Engineer: The residue that catches my eye is a glutamate on a strand of the target, a bacterial MarR family protein, facing the nanobody's CDR2 loop. Here are the sequences, each numbered sequentially along its chain.

Target: MEPTPTTQRHWTFLSNHGHVLILIAQDSEIRGRDIATKVGITERATQAIIADLVNAGYVERERRGRRNYYQVNLDLPLRHTVEAPHTIGELLKVLGSL

Starting nanobody: QVQLVESGGGLVQAGGSLRLSCAASGRTFRIYNMGWFRQAPGKEREIVGAISRLGLFTYYADSVRGRVTISRDYAQNTVYLQMNSLKPEDTAVYYCAAAEGSLDFDWEQLVNADYWGQGTQVTVSS

Modelled complex:
Amino acid sequence: MEPTPTTQRHWTFLSNHGHVLILIAQDSEIRGRDIATKVGITERATQAIIADLVNAGYVERERRGRRNYYQVNLDLPLRHTVEAPHTIGELLKVLGSL
Amino acid sequence: QVQLVESGGGLVQAGGSLRLSCAASGRTFRIYNMGWFRQAPGKEREIVGAISRLGLFTYYADSVRGRVTISRDYAQNTVYLQMNSLKPEDTAVYYCAAAEGSLDFDWEQLVNADYWGQGTQVTVSS
Repeated sequence: MEPTPTTQRHWTFLSNHGHVLILIAQDSEIRGRDIATKVGITERATQAIIADLVNAGYVERERRGRRNYYQVNLDLPLRHTVEAPHTIGELLKVLGSL
Repeated sequence: QVQLVESGGGLVQAGGSLRLSCAASGRTFRIYNMGWFRQAPGKEREIVGAISRLGLFTYYADSVRGRVTISRDYAQNTVYLQMNSLKPEDTAVYYCAAAEGSLDFDWEQLVNADYWGQGTQVTVSS
């Protein structure tokens, strides 16, 4: 990937997986389009991230009609060795998302 | 690829309690959305309740709500159905079911589950 030549590079401390998870923890009935808007990514990218979170066991999703309901598995550890042994629940609590 | 074995059935007096177990085993085991169903003689099989792959969602049929609890033990790959305040109407063969490959907890689709146990008889006498 090429750097953007004329503007300062924007970065955040968390990945978009972290951003999506925060939004889900804050609103278990959040819609995918609202996640996409708030994170600043496409709906397709949003669904891919949600699938990653579900497949890895951080999130479960229940479909009821046209709506999705989410729950977060707070007891799982964070994924990087630098972050061990802390859990996702600890991170979300610090961020005020619980 | 999963085998399901129910246990814990038997004869109990009305008002009593039973705990049913569903042990899951197989060469390749995946965590499934799991359900309990029952079938009384001459009646259609009906859902009793369900639990999601990670246990974060549960569902209970109205006929048993408040009297049953579904739980699971990850170390033993076992799902339980605790039944309290049993009534003669709860008399049935109870079946465990498992559905694979779904990202979503969709308890309505468990009637079409891929895997079923052989069933365990529960008889509630008045």

How do they meet?

Analyst: Every structure and outcome here is a computer prediction, and none is a measurement. That glutamate is the target's Glu60. It hydrogen-bonds with the binder's Ser52 and the backbone of Arg53, Leu54 and Leu56, while Phe57 lies across the strands beside it. In CDR3, Leu103 touches the target's helical Val54, Asp104 forms salt bridges with the target's Arg61 and Arg63, and Phe105 pairs backbone to backbone with Arg61.

Engineer: What does R30S+L56F do to the binder?

Analyst: This variant is predicted to bind more tightly and becomes the running best. Position 30, in CDR1, makes no lasting contact either way. Phe56 keeps the leucine's backbone bond to the target's Glu60 and its packing on Glu60, Gln71 and Asn73, but loses Val72. The binder's Phe105 gains a backbone bond with the target's Arg63. A flat ring may suit this surface, though neither replacement can be credited alone.

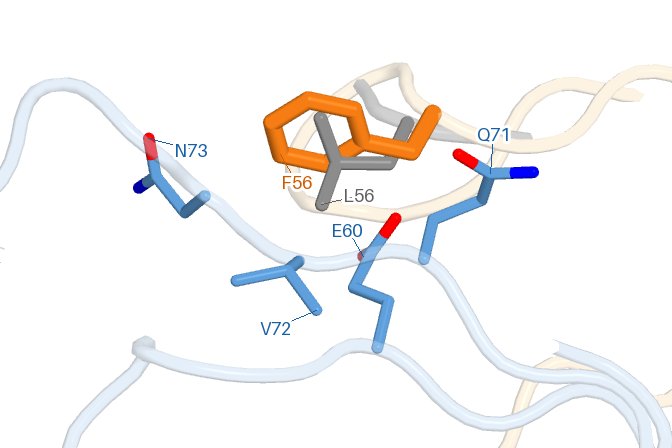
L56F beside the target's Glu60, Gln71, Val72 and Asn73, with the old side chain gray, the new one orange and target residues blue. In every panel, a dashed line is a polar contact in that particular model; the text counts only contacts that most of the models share.

Engineer: And L103V?

Analyst: It is predicted to be tolerated, with about the same affinity, so the running best stands. The shorter side chain trades the target's Val54 and Asn55 for Ala51 on the same helix. The binder's Phe56 regains Val72, while Phe105 loses its bond to Arg63. These shifts may roughly cancel.

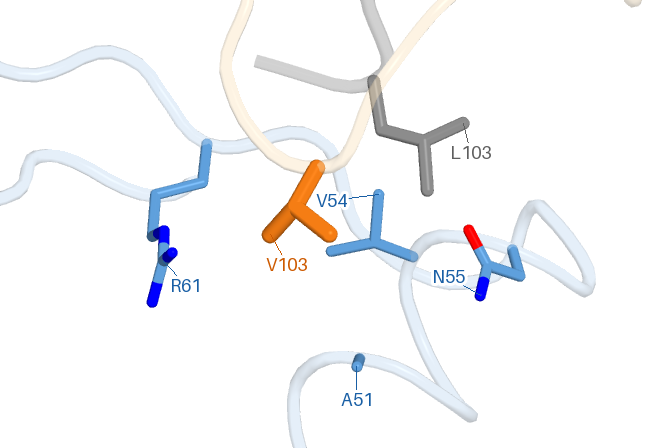
L103V with the target's Ala51, Val54, Asn55 and Arg61.

Engineer: What about L54Y+F56Y?

Analyst: Predicted affinity falls sharply. The original side chains both pack around the target's Glu60, with Leu54 also covering Gly57. The tyrosines add hydroxyls that could be costly to bury, but the variant has no reliable docked arrangement to confirm that or show which matters.

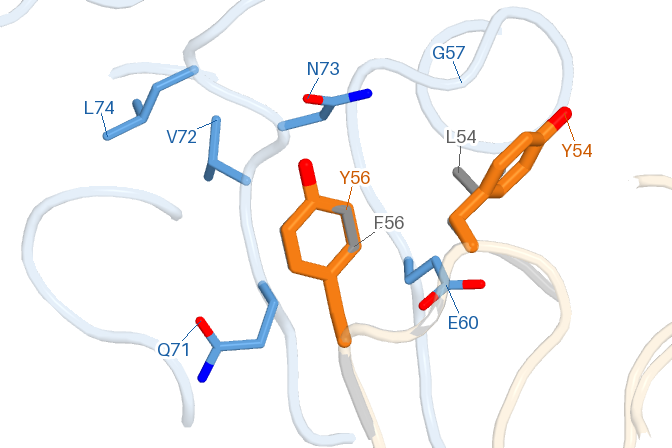
L54Y+F56Y overlaid on the earlier pose, with the target's Gly57, Glu60, Gln71, Val72, Asn73 and Leu74.

Engineer: How does L54V+F57R fare?

Analyst: It is strongly disfavored by the calculation, and its placement is uncertain. The binder's Phe57 normally spans the target's Glu60, Arg61, Glu62, Tyr69, Tyr70 and Gln71. Arginine might complement the glutamates yet replace that packing poorly, and valine shortens the reach at 54. Either could be responsible.

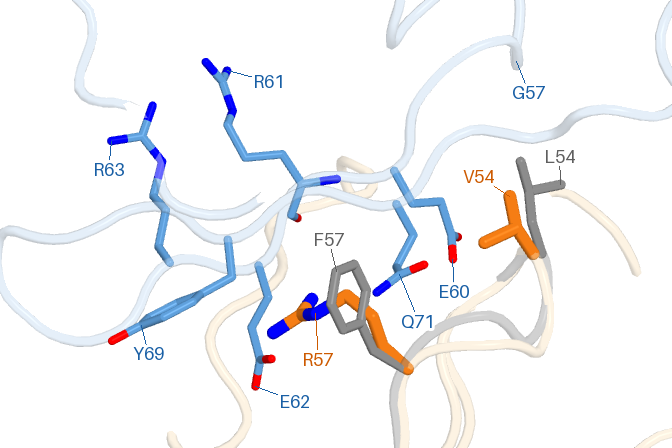
L54V+F57R overlaid on the earlier pose, with the target's Gly57, Glu60, Arg61, Glu62, Arg63, Tyr69 and Gln71.

Engineer: L54I by itself?

Analyst: That is predicted to bind far more weakly, with no dependable pose. Isoleucine matches leucine's size and hydrophobicity but branches next to the backbone, which here bonds to the target's Glu60. I infer that shape matters at this position.

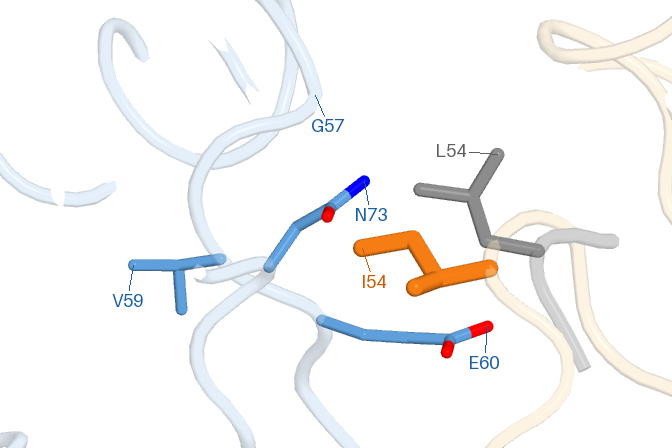
L54I with the target's Gly57, Val59, Glu60 and Asn73.

Engineer: What happens with S52Y+L54N?

Analyst: The pair is expected to reduce affinity greatly. It removes the small serine that bonds to the target's Glu60 and puts a polar amide where leucine packs on Gly57. Crowding or poorer packing could explain it, but the modelled complex is too uncertain to say.

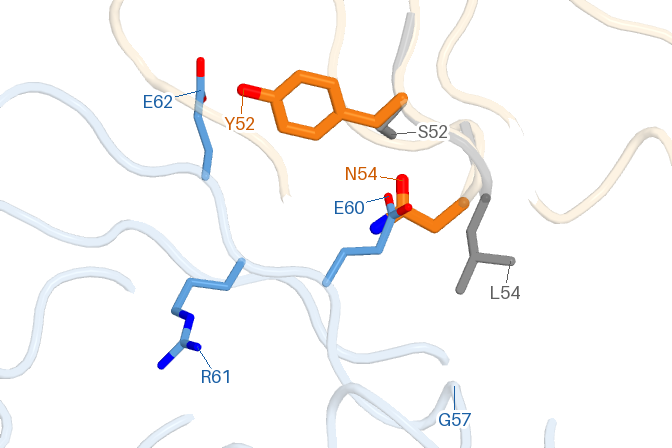
S52Y+L54N overlaid on the earlier pose, with the target's Gly57, Glu60, Arg61 and Glu62.

Engineer: And G55E+L103F?

Analyst: They are predicted to be very damaging, leaving no credible docking. The binder's Gly55 only grazes the target's Glu60, so a glutamate there could bring like charges together and restrict the turn. Phenylalanine at 103 also adds bulk where leucine meets the target's Val54 and Asn55. The effects can't be separated.

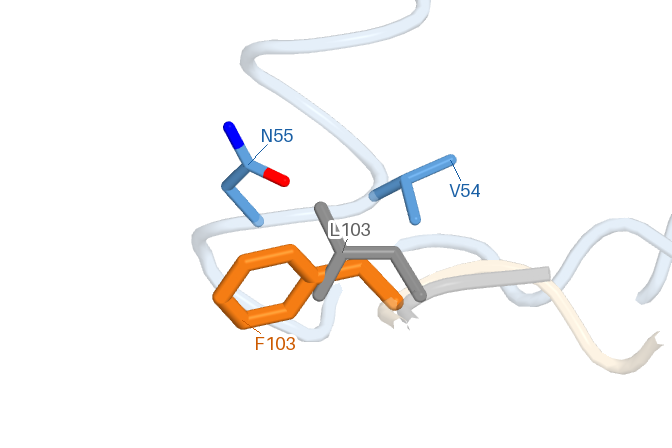
The L103F replacement with the target's Val54 and Asn55.

Engineer: What does L54F give?

Analyst: On this running best, predicted affinity drops steeply. Leucine's contacts with the target's Gly57 and Glu60 give way to an unresolved pose. Phenylalanine is also hydrophobic, and the contacts don't explain the loss.

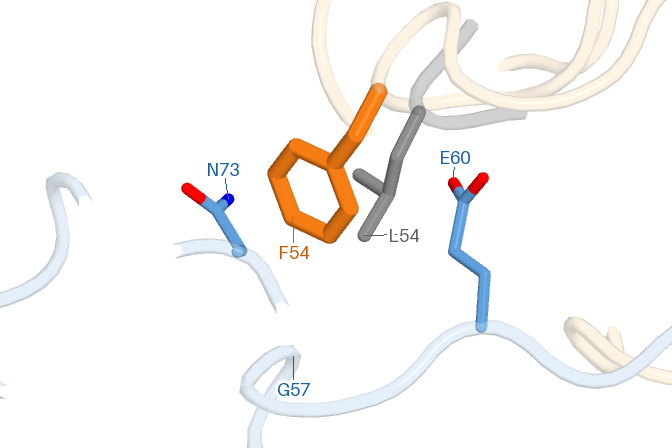
L54F with the target's Gly57, Glu60 and Asn73.

Engineer: How about F56V?

Analyst: The calculation heavily disfavors it and settles on no placement. Leucine and phenylalanine both reach the target's Gln71 and Asn73 from here, and valine may be too short to cover them.

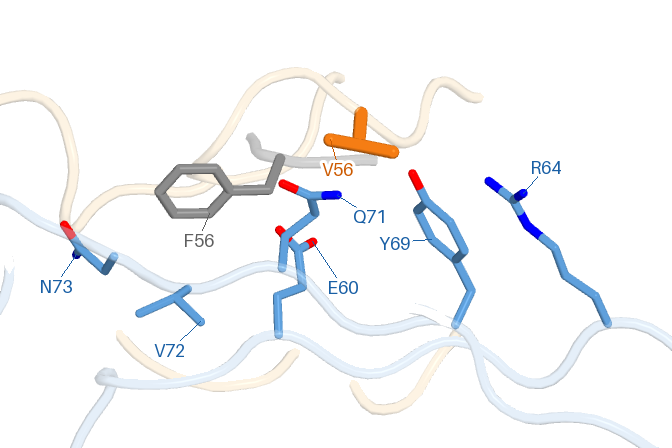
F56V with the target's Glu60, Arg64, Tyr69, Gln71, Val72 and Asn73.

Engineer: And F57Y?

Analyst: Much weaker binding is predicted, with no trustworthy pose. Only a hydroxyl is added, so I suspect the ring fits closely between the target's Glu62, Tyr69 and Gln71, with little room or no partner for a polar tip.

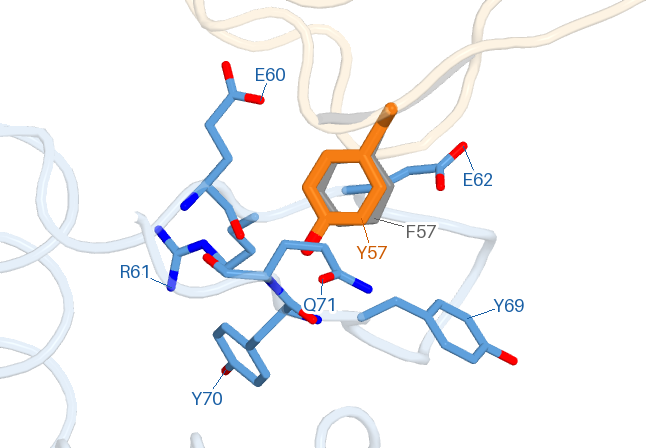
F57Y overlaid on the earlier pose, with the target's Glu60, Arg61, Glu62, Tyr69, Tyr70 and Gln71.

Engineer: Where does F56K land?

Analyst: It is expected to reduce affinity severely, and the docking becomes unreliable. Lysine offers a charge opposite to the target's Glu60, but the bond from this position comes from the backbone. The side chain's role appears to be packing, which a flexible, charged one probably does poorly.

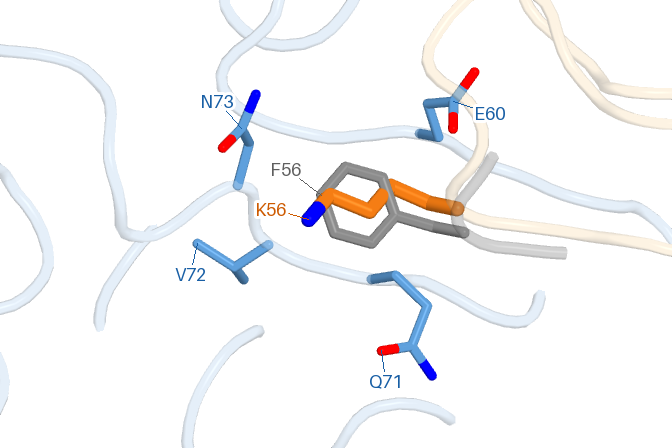
F56K with the target's Glu60, Gln71, Val72 and Asn73.

Engineer: What about D104Y?

Analyst: Predicted affinity rises, and this becomes the running best. Aspartate's salt bridges with the target's Arg61 and Arg63 are replaced by hydrogen bonds and packing against both. An aromatic ring can lie along an arginine, which may be worth more than an exposed charge pair. The binder's Leu103 also gains a backbone bond to Arg61 and Phe56 picks up Val72, although Phe105 loses its bond to Arg63.

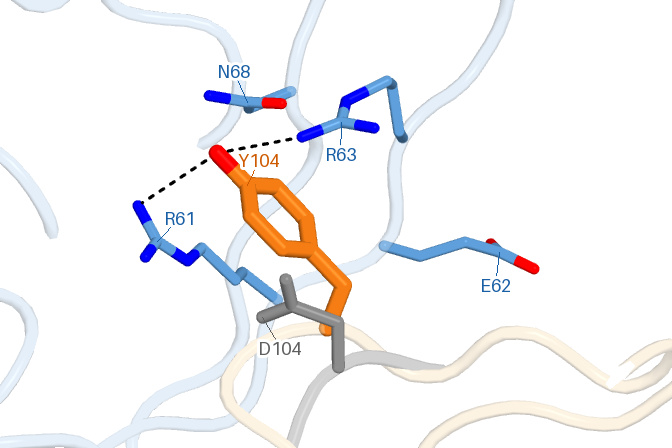
D104Y with the target's Arg61, Glu62, Arg63 and Asn68.

Engineer: And I31S+L54F?

Analyst: This variant is predicted to bind more tightly and takes over as the running best. Position 31 has no steady contact before or after. Phe54 keeps leucine's packing on the target's Gly57 and Glu60 and its backbone bond, while the binder's Tyr104 adds packing on Glu62. L54F is strongly disfavored in the earlier background, so its effect seems to depend on Ser31, Tyr104 or both. The contacts don't reveal how.

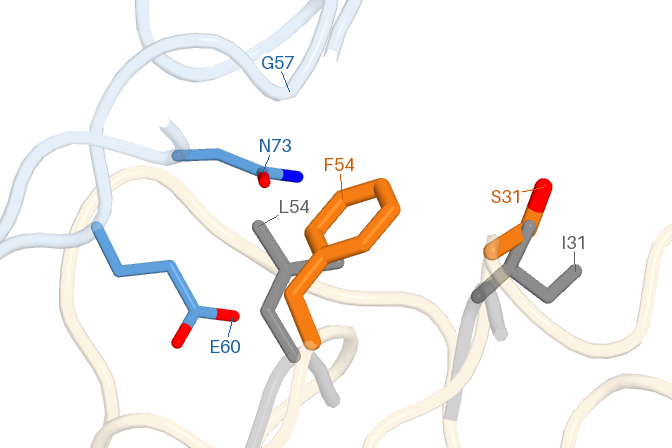
L54F from I31S+L54F, with the target's Gly57, Glu60 and Asn73.

Engineer: What does N33D do?

Analyst: It is predicted to bind more weakly. Neither side chain at this CDR1 position holds a contact with the target, but the binder's Arg53 loses a hydrogen bond to the backbone of the target's Val54. Perhaps the new negative charge draws that arginine away.

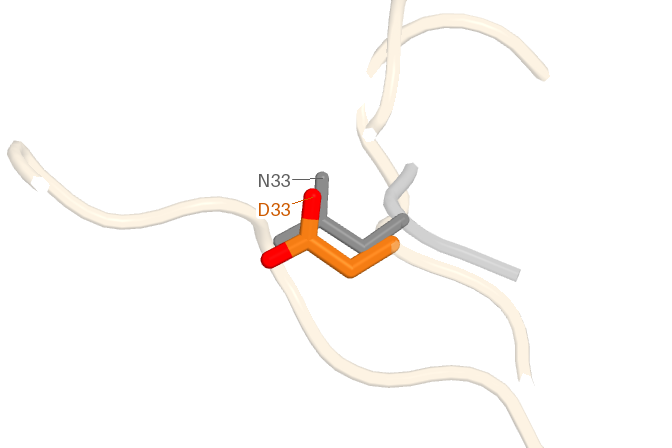
N33D, with no target residue near enough to be drawn.

Engineer: How about F57K+F105D?

Analyst: Predicted affinity falls a long way, and no convincing pose remains. Both rings become charged side chains, removing Phe57's broad packing and changing the residue that pairs with the backbone of the target's Arg61. The known sensitivity of 57 could be enough to explain it.

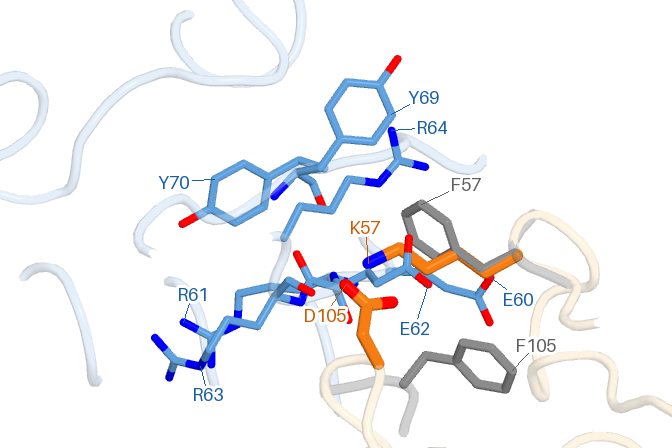
F57K+F105D overlaid on the earlier pose, with the target's Glu60, Arg61, Glu62, Arg63, Arg64, Tyr69 and Tyr70.

Engineer: And L103S+F105D?

Analyst: This is predicted to be highly damaging, with the binder's position unresolved. Serine would offer little of leucine's packing on the target's Ala51 and Val54. Aspartate could in principle keep the backbone bond at 105, but the ring may help shape the loop. F105D never appears alone, so its share is unclear.

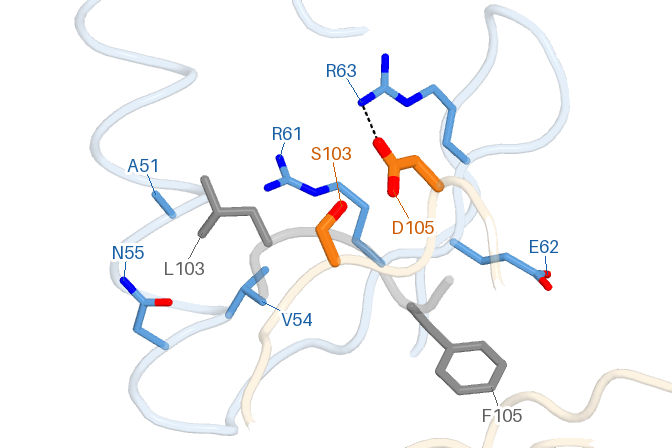
L103S+F105D with the target's Ala51, Val54, Asn55, Arg61, Glu62 and Arg63.

Engineer: What about G55H?

Analyst: It is disfavored by the calculation. Histidine merely brushes the target's Glu60, as glycine does, so contacts don't account for the decline. The turn may prefer glycine's backbone freedom.

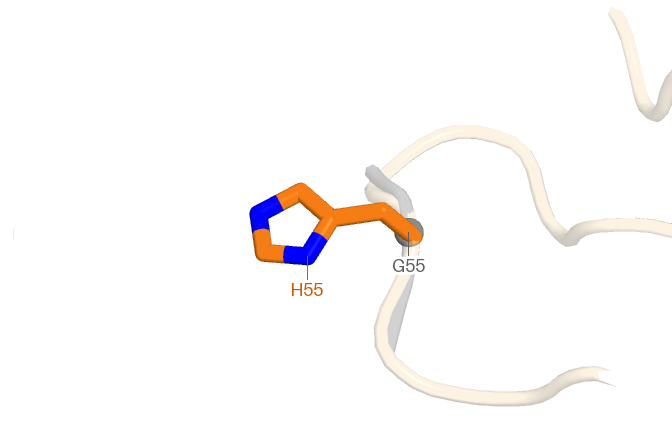
G55H, with no target residue within drawing range.

Engineer: And S52N+S102T?

Analyst: The variant is expected to bind far more weakly, with no well-defined pose. The binder's Ser52 bonds to the target's Glu60, whereas Ser102 hardly meets the target's Val54. That makes the larger side chain at 52 my suspect, though the replacements aren't separated.

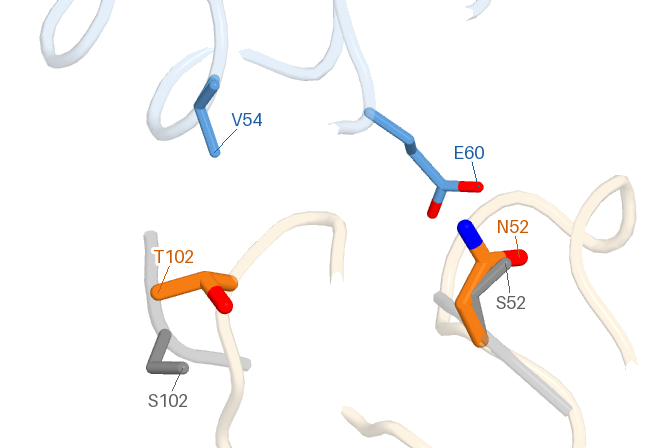
S52N+S102T overlaid on the earlier pose, with the target's Val54 and Glu60.

Engineer: Which design comes out best overall?

Analyst: The one carrying R30S+I31S+L54F+L56F+D104Y. It is predicted to bind far more tightly than the start, with moderate confidence in the interface.

Final nanobody: QVQLVESGGGLVQAGGSLRLSCAASGRTFSSYNMGWFRQAPGKEREIVGAISRFGFFTYYADSVRGRVTISRDYAQNTVYLQMNSLKPEDTAVYYCAAAEGSLYFDWEQLVNADYWGQGTQVTVSS

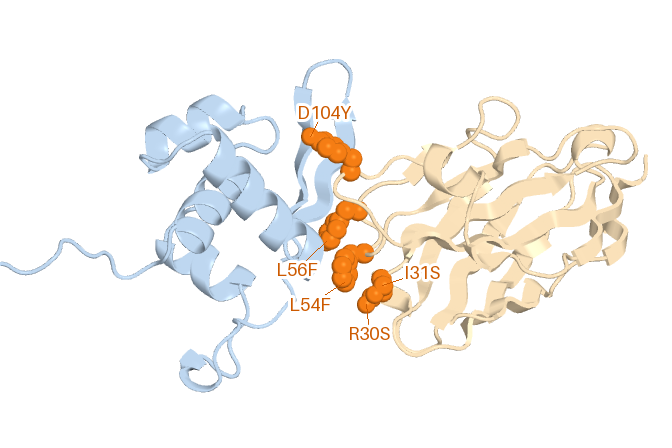
The whole final complex, with the target pale blue, the binder pale orange and side chains that differ from the start as orange spheres.

Engineer: So what does this target want from a binder?

Analyst: The predictions favor a CDR2 that surrounds the target's Glu60 with hydrogen bonds, from a small Ser52 and the backbone at 53, 54 and 56. They favor hydrophobic packing alongside: phenylalanine at 56 and 57, and at 54 leucine or, in the final background, phenylalanine. Gly55 and Asn33 are best kept despite contributing little direct contact.

In CDR3, they favor leucine or valine at 103 against the target's helix, tyrosine at 104 against the target's Arg61 and Arg63, and keeping Phe105 with its backbone paired to Arg61. They argue against branching near the backbone at 54 or 56, a hydroxyl on the ring at 57, and charges in place of the packing side chains, even beside oppositely charged target residues.